Engineer: The target is [ribosomal protein bS18]-alanine N-acetyltransferase from Pseudomonadota.

Target sequence: MSDVDVASAADAMMRPMEKGDIPTVMKIELLAYPQPWEVQVMEKCLQTTHYHCFVLEVAGKIEGYLFMSVVVGEMHILNICISPSIQGKGWGRELLHRTFDLAANQYQANMCFLEVRPSNTSALALYESEGFSEIGMRKNYYPASNGREDALVMAKSIIS

Starting minibinder: MREIFFEEDSEDFLRRRFYYRIQYLKKLKKRGDIKKLKKLIKIFEKYYKKYGSFEYLSELIDR

Structure prediction before any mutation:
Amino acid sequence: MSDVDVASAADAMMRPMEKGDIPTVMKIELLAYPQPWEVQVMEKCLQTTHYHCFVLEVAGKIEGYLFMSVVVGEMHILNICISPSIQGKGWGRELLHRTFDLAANQYQANMCFLEVRPSNTSALALYESEGFSEIGMRKNYYPASNGREDALVMAKSIIS
Amino acid sequence: MREIFFEEDSEDFLRRRFYYRIQYLKKLKKRGDIKKLKKLIKIFEKYYKKYGSFEYLSELIDR
């Protein structure tokens, strides 16, 4: 269960992302990450078969987003983010839970994979607490200010 | 753009997804989570039977 109270959670909705949402999503992306995605990457995700893109609205305002792919029962979280304006209130865990429910119920996913920077200790702590296990590493996967950083590959089953 | 894989049919994409599945199953075996391991093998064999030759999935895990 997330730390978000029941009233706030009831005021939140995940809905399919639309092209018109991308400017708002990009504003959050630029604030949240030192190495943000480019707009063209987000646009291509909306156009790619098996890619599924959602926004999280809280009180009618886009405050989070999800980019994922689902192929052969396997989901891959490509980008998942909560706006800095609502961070530290349990929304990261809430978005993850909604993501697992969405992928399992609507897209028949049974496994979830993601990559994460080892330096992103808060994301690592969240993923570990949610049952992800480290299963591998991709050398020099991410750009960094001083060269490149490896990616930890993590996995979780989303079957009961 | 290098960080995102968009070509769902590419050999690298398919090989990577298969590799990740095998690594996770091996991890479950090492932890002794045999019940979950058997469930996932059954599910993976169902999916991969439709898309390829993964009848030997349990053998790959046991090596």

Analyst: Every structure and binding outcome here is a prediction, with no experimental measurement behind it.

Engineer: The starting binder has no reliable pose, so its Arg17 and Tyr20 have no assignable partners. Is it true that p.Arg17Gly + p.Tyr20Asp, in its first helix, would leave binding unaffected?

Analyst: No, predicted binding drops, and the parent sequence stays. The variant has no clear placement either, so contacts cannot explain the loss, though glycine may loosen the helix.

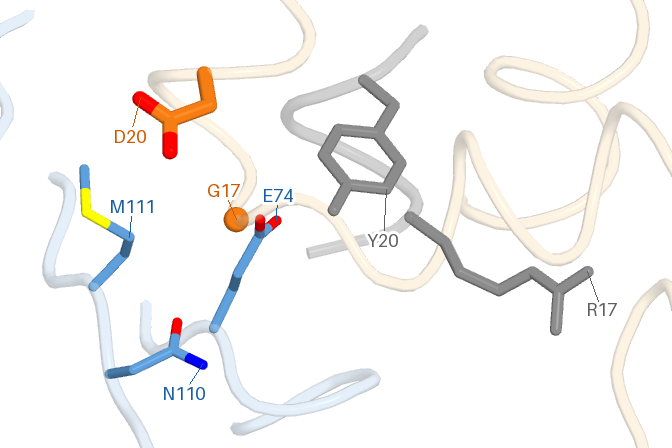
Swaps p.Arg17Gly + p.Tyr20Asp, with the old binder laid onto the new pose, old side chains gray, new ones orange, and target Glu74, Asn110 and Met111 blue. These views use one predicted model apiece and draw its polar contacts as dashes; some don't hold up in repeat predictions, and the text doesn't count them.

Engineer: Binder Glu3 in the opening loop and Gln23 in the first helix also lack defined partners. Gain, loss or no change from p.Glu3Lys + p.Gln23Lys?

Analyst: Essentially no change is predicted. The added positive charge leaves the pose unresolved, and neither swap is kept.

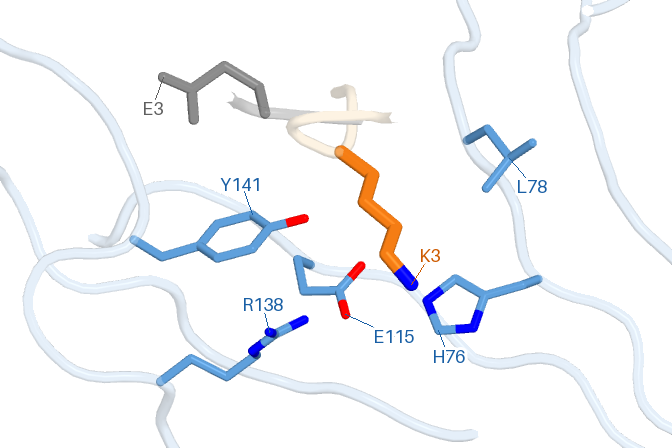
Swap p.Glu3Lys with target His76, Glu115 and Tyr141, the old binder laid onto the new pose.

Engineer: What is the expected outcome of p.Ile4Leu, at another loop position without established contacts?

Analyst: Probably unchanged binding. Moving the side chain's branch point brings no dependable pose, and the parent sequence stands.

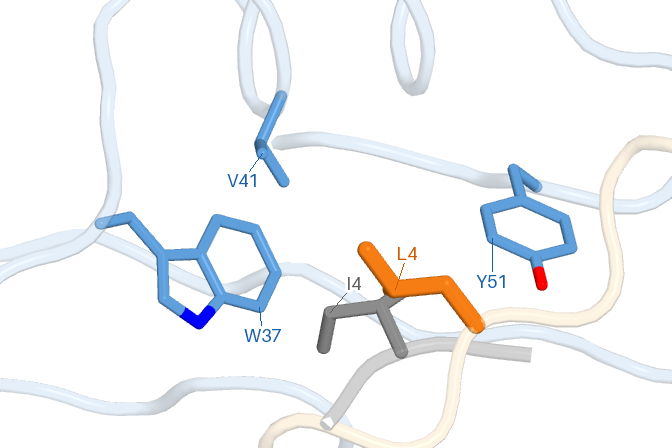
Swap p.Ile4Leu with target Trp37, Val41 and Tyr51.

Engineer: Binder Ser10, early in the first helix, has no known partner. Rank p.Ser10Ile against the parent sequence: which binds more strongly?

Analyst: The variant is predicted to be stronger and becomes the parent sequence. The binder now has a defined pose, with Ile10 against target Val72. Replacing a small polar group with a branched hydrocarbon probably supplies a hydrophobic anchor.

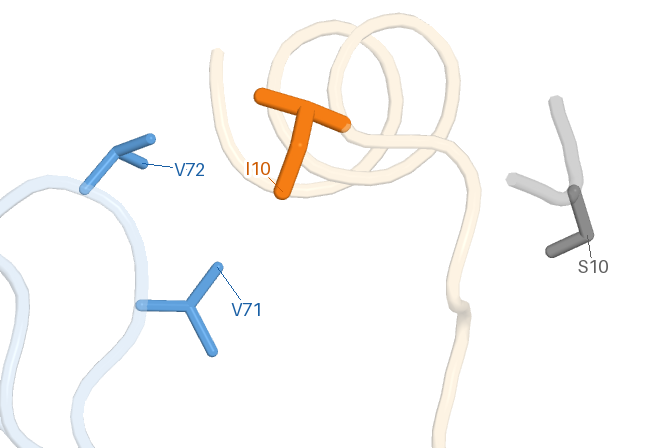
Swap p.Ser10Ile with target Val71 and Val72, the old binder laid onto the new pose.

Engineer: Binder Ile10 and Tyr47 touch target Val72, and binder Lys36 touches target Ser157. Binder Arg21 hydrogen-bonds to the Val72 backbone and forms a salt bridge with target Glu74. Would p.Ile10Val + p.Arg21Leu + p.Lys36Arg + p.Tyr47Phe leave binding unaffected?

Analyst: No, modelled binding drops, so these are set aside. The pose shifts, with binder Val10 and Phe47 still on target Val72, and binder Arg36 bonding to the target's Ile159 backbone. Binder Leu21 meets target Met111 but cannot replace arginine's polar bonds. That is a plausible cause, though no swap is isolated.

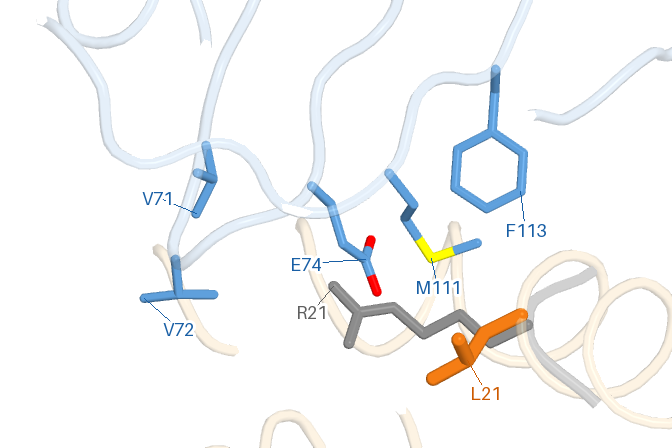
Swap p.Arg21Leu with target Val72, Glu74 and Met111.

Engineer: Binder Ile4 sits against target Trp37, Val41 and Tyr51, while Ile43, in the binder's second helix, touches target Asn110. Gain, loss or no change from p.Ile4Leu + p.Ile43Glu?

Analyst: A predicted loss, and the pose becomes uncertain. Glutamate is the likelier culprit, since burying a charge is costly and the leucine swap alone looks neutral, albeit in a binder without a settled pose.

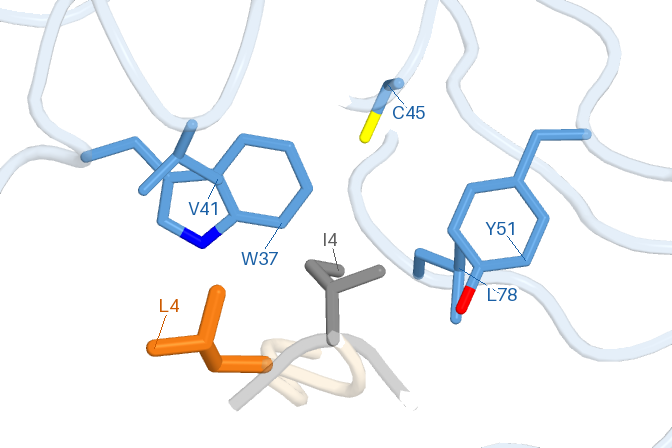
Swap p.Ile4Leu with target Trp37, Val41, Tyr51 and Leu78.

Engineer: Binder Phe13 covers target Val71, Val72 and Glu74. Binder Gln23, Arg31 and Lys39 meet target Ile135, Ser133 and Ile159, respectively. What is expected from p.Phe13Trp + p.Gln23Asp + p.Arg31Ile + p.Lys39Tyr?

Analyst: Probably diminished binding, with no trustworthy pose. Tryptophan may be too bulky for that patch, and isoleucine cannot make arginine's hydrogen bond to target Ser133, but the effects cannot be separated.

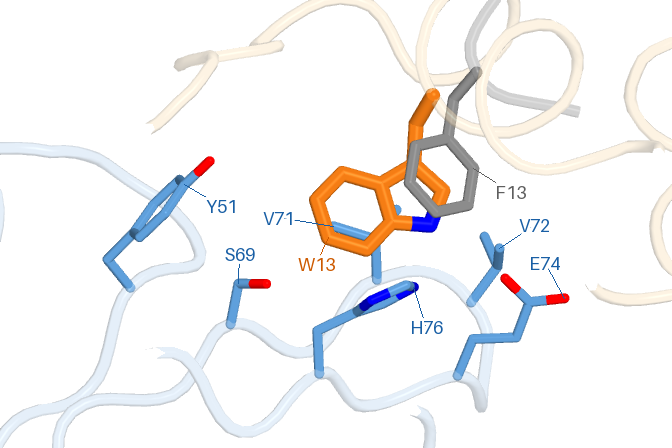
Swap p.Phe13Trp with target Val71, Val72 and Glu74.

Engineer: Phe44, in the binder's second helix, rests on target Met111. Which binds more strongly, p.Phe44Met or the parent sequence?

Analyst: The parent sequence, by prediction. Binder Met44 finds no lasting contact, the pose moves, and binder Phe13 and Arg21 lose their hold on target Val72. The rigid ring probably braces the interface better than a flexible chain does.

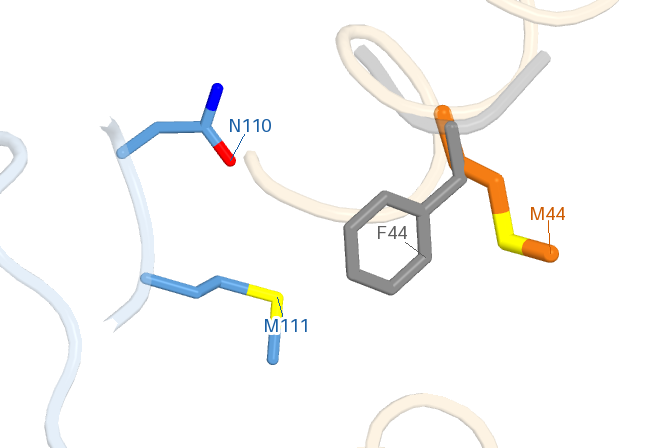
Swap p.Phe44Met with target Asn110 and Met111.

Engineer: Binder Gln23 touches target Ile135, and binder Lys39 lies along target Ile159, hydrogen-bonding to the neighbouring Ser160 backbone. Is it true that p.Gln23Met + p.Lys39Asn would leave binding unaffected?

Analyst: No, computed binding falls. Met23 keeps the contact, but Asn39 only grazes lysine's former partners, suggesting that it is too short. Binder Arg17 also loses its salt bridge to target Glu74, so the cause may be shared.

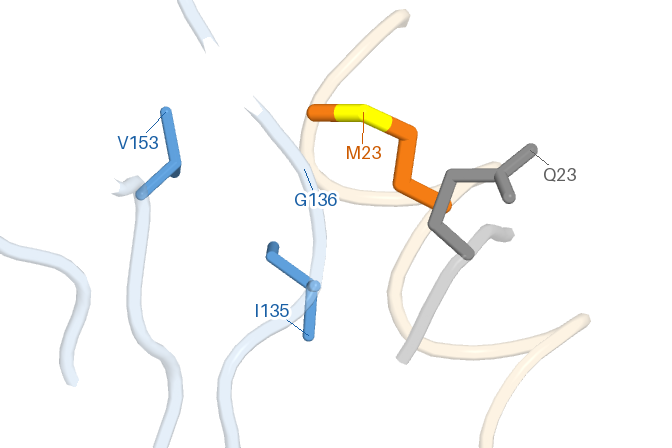
Swap p.Gln23Met with target Ile135, Gly136 and Val153.

Engineer: In the loop, binder Met1 touches target Glu38, and binder Phe6 touches target Thr48, His50 and Tyr51. Binder Ile10 and Arg31 still meet target Val72 and Ser133. Gain, loss or no change from p.Met1Lys + p.Phe6His + p.Ile10Leu + p.Arg31Tyr?

Analyst: A loss is predicted, and the binder can no longer be placed reliably. A more polar loop or a reshaped anchor at position 10 could be responsible, but there are no contacts to decide it.

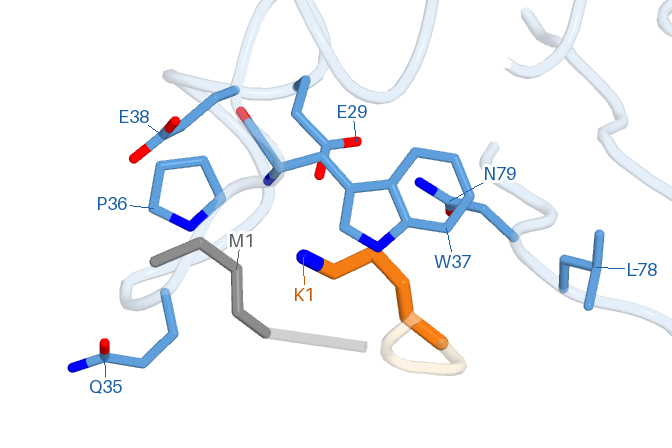
Swap p.Met1Lys with target Pro36, Trp37 and Glu38, the variant laid onto the earlier pose.

Engineer: Binder Arg17 pairs with target Glu74, and binder Phe44 leans on target Met111. What is the expected outcome of p.Arg17Lys + p.Phe44Gln?

Analyst: Probably weaker binding, with an unresolved pose. Losing the ring may be enough, as methionine at that position suggests. Lysine keeps the charge but lacks arginine's broad hydrogen-bonding group. The parent sequence still carries only p.Ser10Ile.

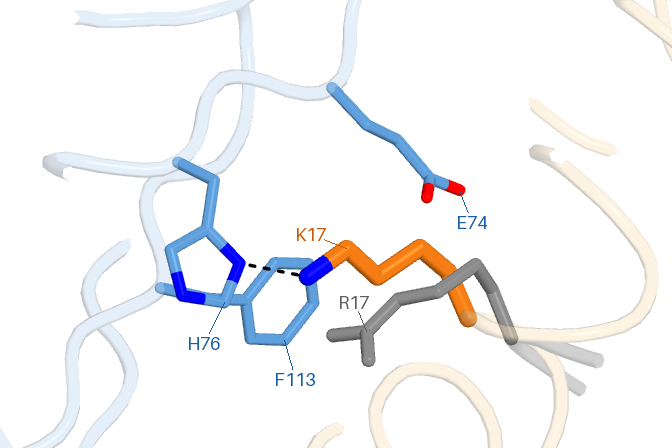
Swap p.Arg17Lys with target Glu74, His76 and Phe113.

Engineer: Binder Ile4 touches target Trp37, Val41 and Tyr51, while binder Asp9 has no steady partner. Binder Phe13 covers target Val71, Val72 and Glu74, and binder Tyr20 covers target Phe113, Ile135 and Val153. How does p.Ile4Leu + p.Asp9Thr + p.Phe13Tyr + p.Tyr20Asp rank against the parent sequence?

Analyst: The variant is modelled as stronger, and all four swaps carry forward. Binder Tyr13 keeps the ring contacts and adds a hydrogen bond to target Glu74. Binder Asp20 still touches target Phe113 and gains a salt bridge to target Arg138. Binder Leu4 meets target Trp37 and Leu78, binder Thr9 stays unengaged, and binder Arg17 switches from target Glu74 to Glu115.

The new polar pairings plausibly help, though neither is isolated. Asp20 also appears in the losing variant with Gly17, so its value may depend on its neighbours.

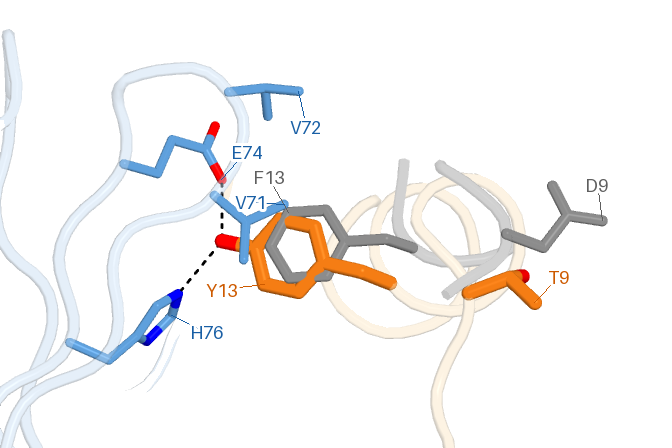
Swaps p.Phe13Tyr + p.Asp9Thr with target Val71, Val72, Glu74 and His76.

Engineer: Arg2 in the binder's loop touches target Pro143, and Tyr47 in its second helix touches target Val72. Would p.Arg2Pro + p.Tyr47Glu leave binding unaffected?

Analyst: No, predicted binding rises greatly, making this the parent sequence. Binder Pro2 nestles against target Trp37 and Leu78, and binder Met1 joins it on Trp37. Binder Glu47 keeps the Val72 contact, while binder Arg17 returns to target Glu74. Proline may stiffen the loop against a hydrophobic patch, but its share cannot be separated from glutamate's.

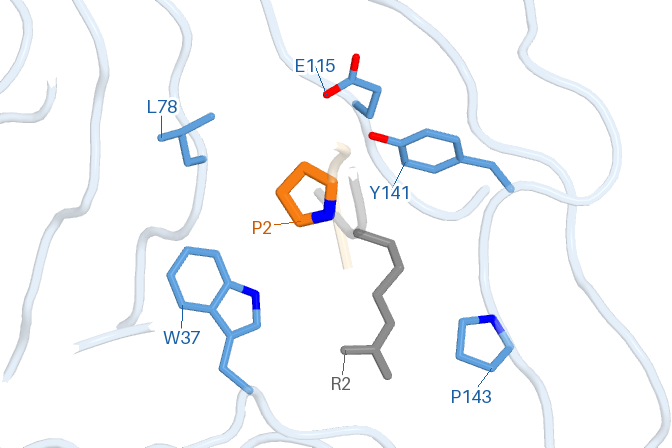
Swap p.Arg2Pro with target Trp37, Leu78 and Pro143.

Engineer: Binder Phe5 bonds through its backbone to target Tyr51, and binder Leu14 grazes target Val72. Binder Arg17 pairs with target Glu74, while binder Lys27 touches target Ser133 and bonds to the adjacent Glu134 backbone. Gain, loss or no change from p.Phe5Lys + p.Leu14Met + p.Arg17Ile + p.Lys27Leu?

Analyst: A computed loss. Binder Lys5 preserves the backbone bond, and binder Met14 and Ile17 settle on target Val72 and Phe113, respectively. However, the salt bridge at 17 and hydrogen bond at 27 disappear. The added hydrophobic contact apparently fails to repay them.

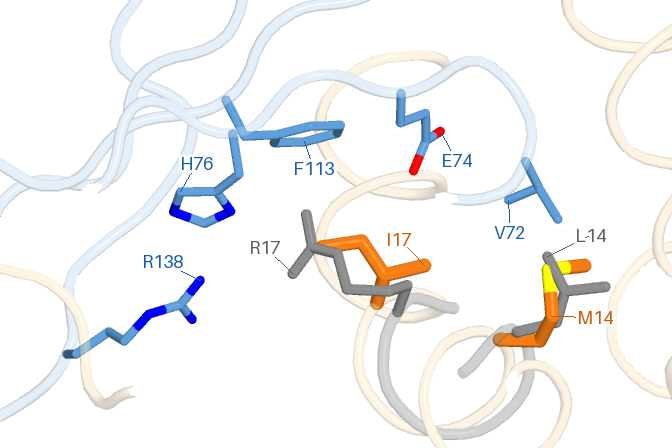
Swaps p.Arg17Ile + p.Leu14Met with target Val72, Glu74 and Phe113.

Engineer: Binder Pro2 lies on target Trp37 and Leu78, and binder Glu3 bonds through its backbone to target Tyr141. Binder Arg21 and Arg31 engage target Glu74 and Ser133. What is expected from p.Pro2Gln + p.Glu3Ser + p.Arg21Tyr + p.Arg31Val?

Analyst: Probably much weaker binding, with no credible pose left. Removing proline's fit, a salt bridge and a hydrogen bond together may undermine several parts of the interface at once.

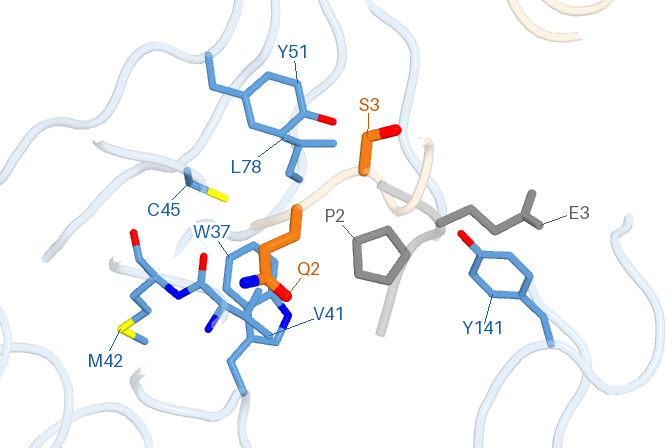
Swaps p.Pro2Gln + p.Glu3Ser with target Trp37, Leu78 and Tyr141, the variant laid onto the earlier pose.

Engineer: Binder Arg17 bridges to target Glu74 but also sits near the positive target Arg138. Which binds more strongly, p.Arg17Thr or the parent sequence?

Analyst: The parent sequence has the stronger predicted binding. Thr17 hardly reaches target Glu74, and binder Pro2 loses target Leu78. Arginine's reach and salt bridge seem to outweigh the nearby repulsion.

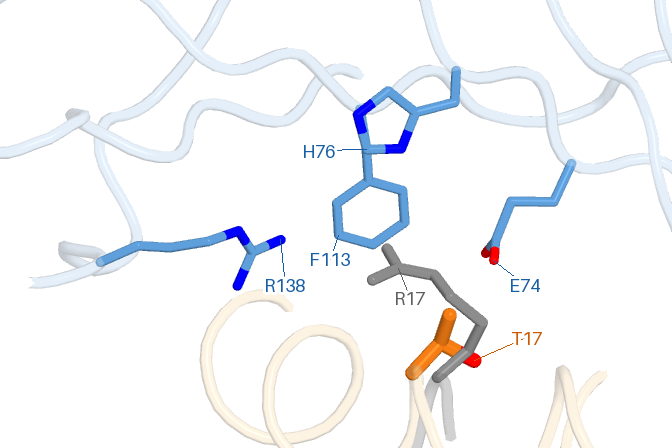
Swap p.Arg17Thr with target Glu74, His76 and Arg138.

Engineer: Binder Glu47 rests against target Val72. Is it true that p.Glu47Lys would leave binding unaffected?

Analyst: No, binding is expected to drop. Lys47 leaves target Val72 for Gly73 and hydrogen-bonds to target Asn110 and the Gln108 backbone. Meanwhile, binder Arg17 loses target Glu74. The charge reversal may disturb the surrounding interactions more than its new bonds can offset.

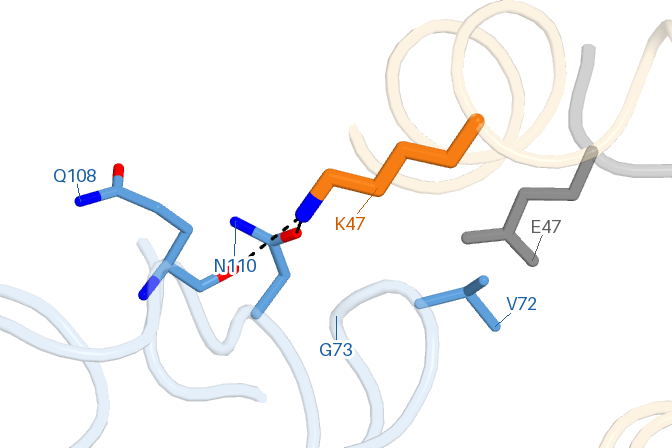
Swap p.Glu47Lys with target Val72, Gly73, Gln108 and Asn110.

Engineer: Which design comes out best overall?

Analyst: The one carrying p.Arg2Pro + p.Ile4Leu + p.Asp9Thr + p.Ser10Ile + p.Phe13Tyr + p.Tyr20Asp + p.Tyr47Glu. It has a confidently modelled interface and is predicted to bind far better than the start.

Final sequence: MPELFFEETIEDYLRRRFYDRIQYLKKLKKRGDIKKLKKLIKIFEKEYKKYGSFEYLSELIDR

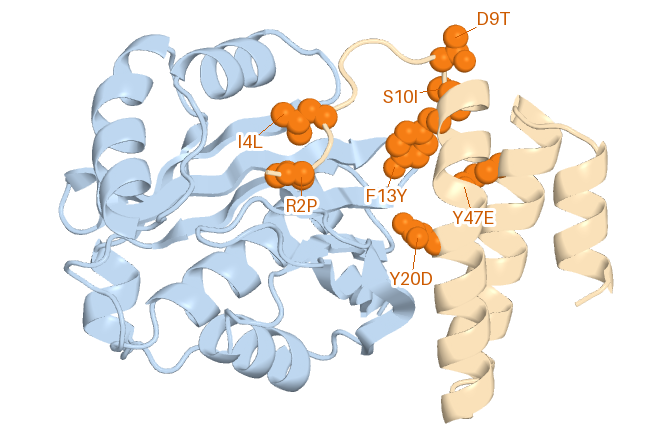
The whole final complex, with the target pale blue, the binder pale orange, and side chains that differ from the start as orange spheres.

Engineer: What does this target want from a binder?

Analyst: The predictions favor hydrophobic anchors around a matched polar centre. In the binder's loop, Met1, Pro2, Leu4 and Phe6 cover the surface formed by target Trp37, Val41, Cys45, Tyr51 and Leu78. On the helices, single swaps support a branched Ile10 against target Val72 and an aromatic Phe44 against target Met111.

At the centre, they favor binder Tyr13, Arg17 and Arg21 offering a hydroxyl and long positive side chains to target Glu74, with acidic binder Asp20 facing target Arg138. Farther out, binder Tyr24 lays its ring on target Phe113 and Ile135, and binder Lys27, Arg31 and Lys39 supply long-reaching hydrogen bonds. Of these, only Arg17 is tested alone.

They disfavor shortening binder Arg17 to threonine, removing the ring at 44 and placing lysine at 47. Combined swaps also suggest avoiding a charge at 43 and trading polar partnerships for extra hydrophobic contact.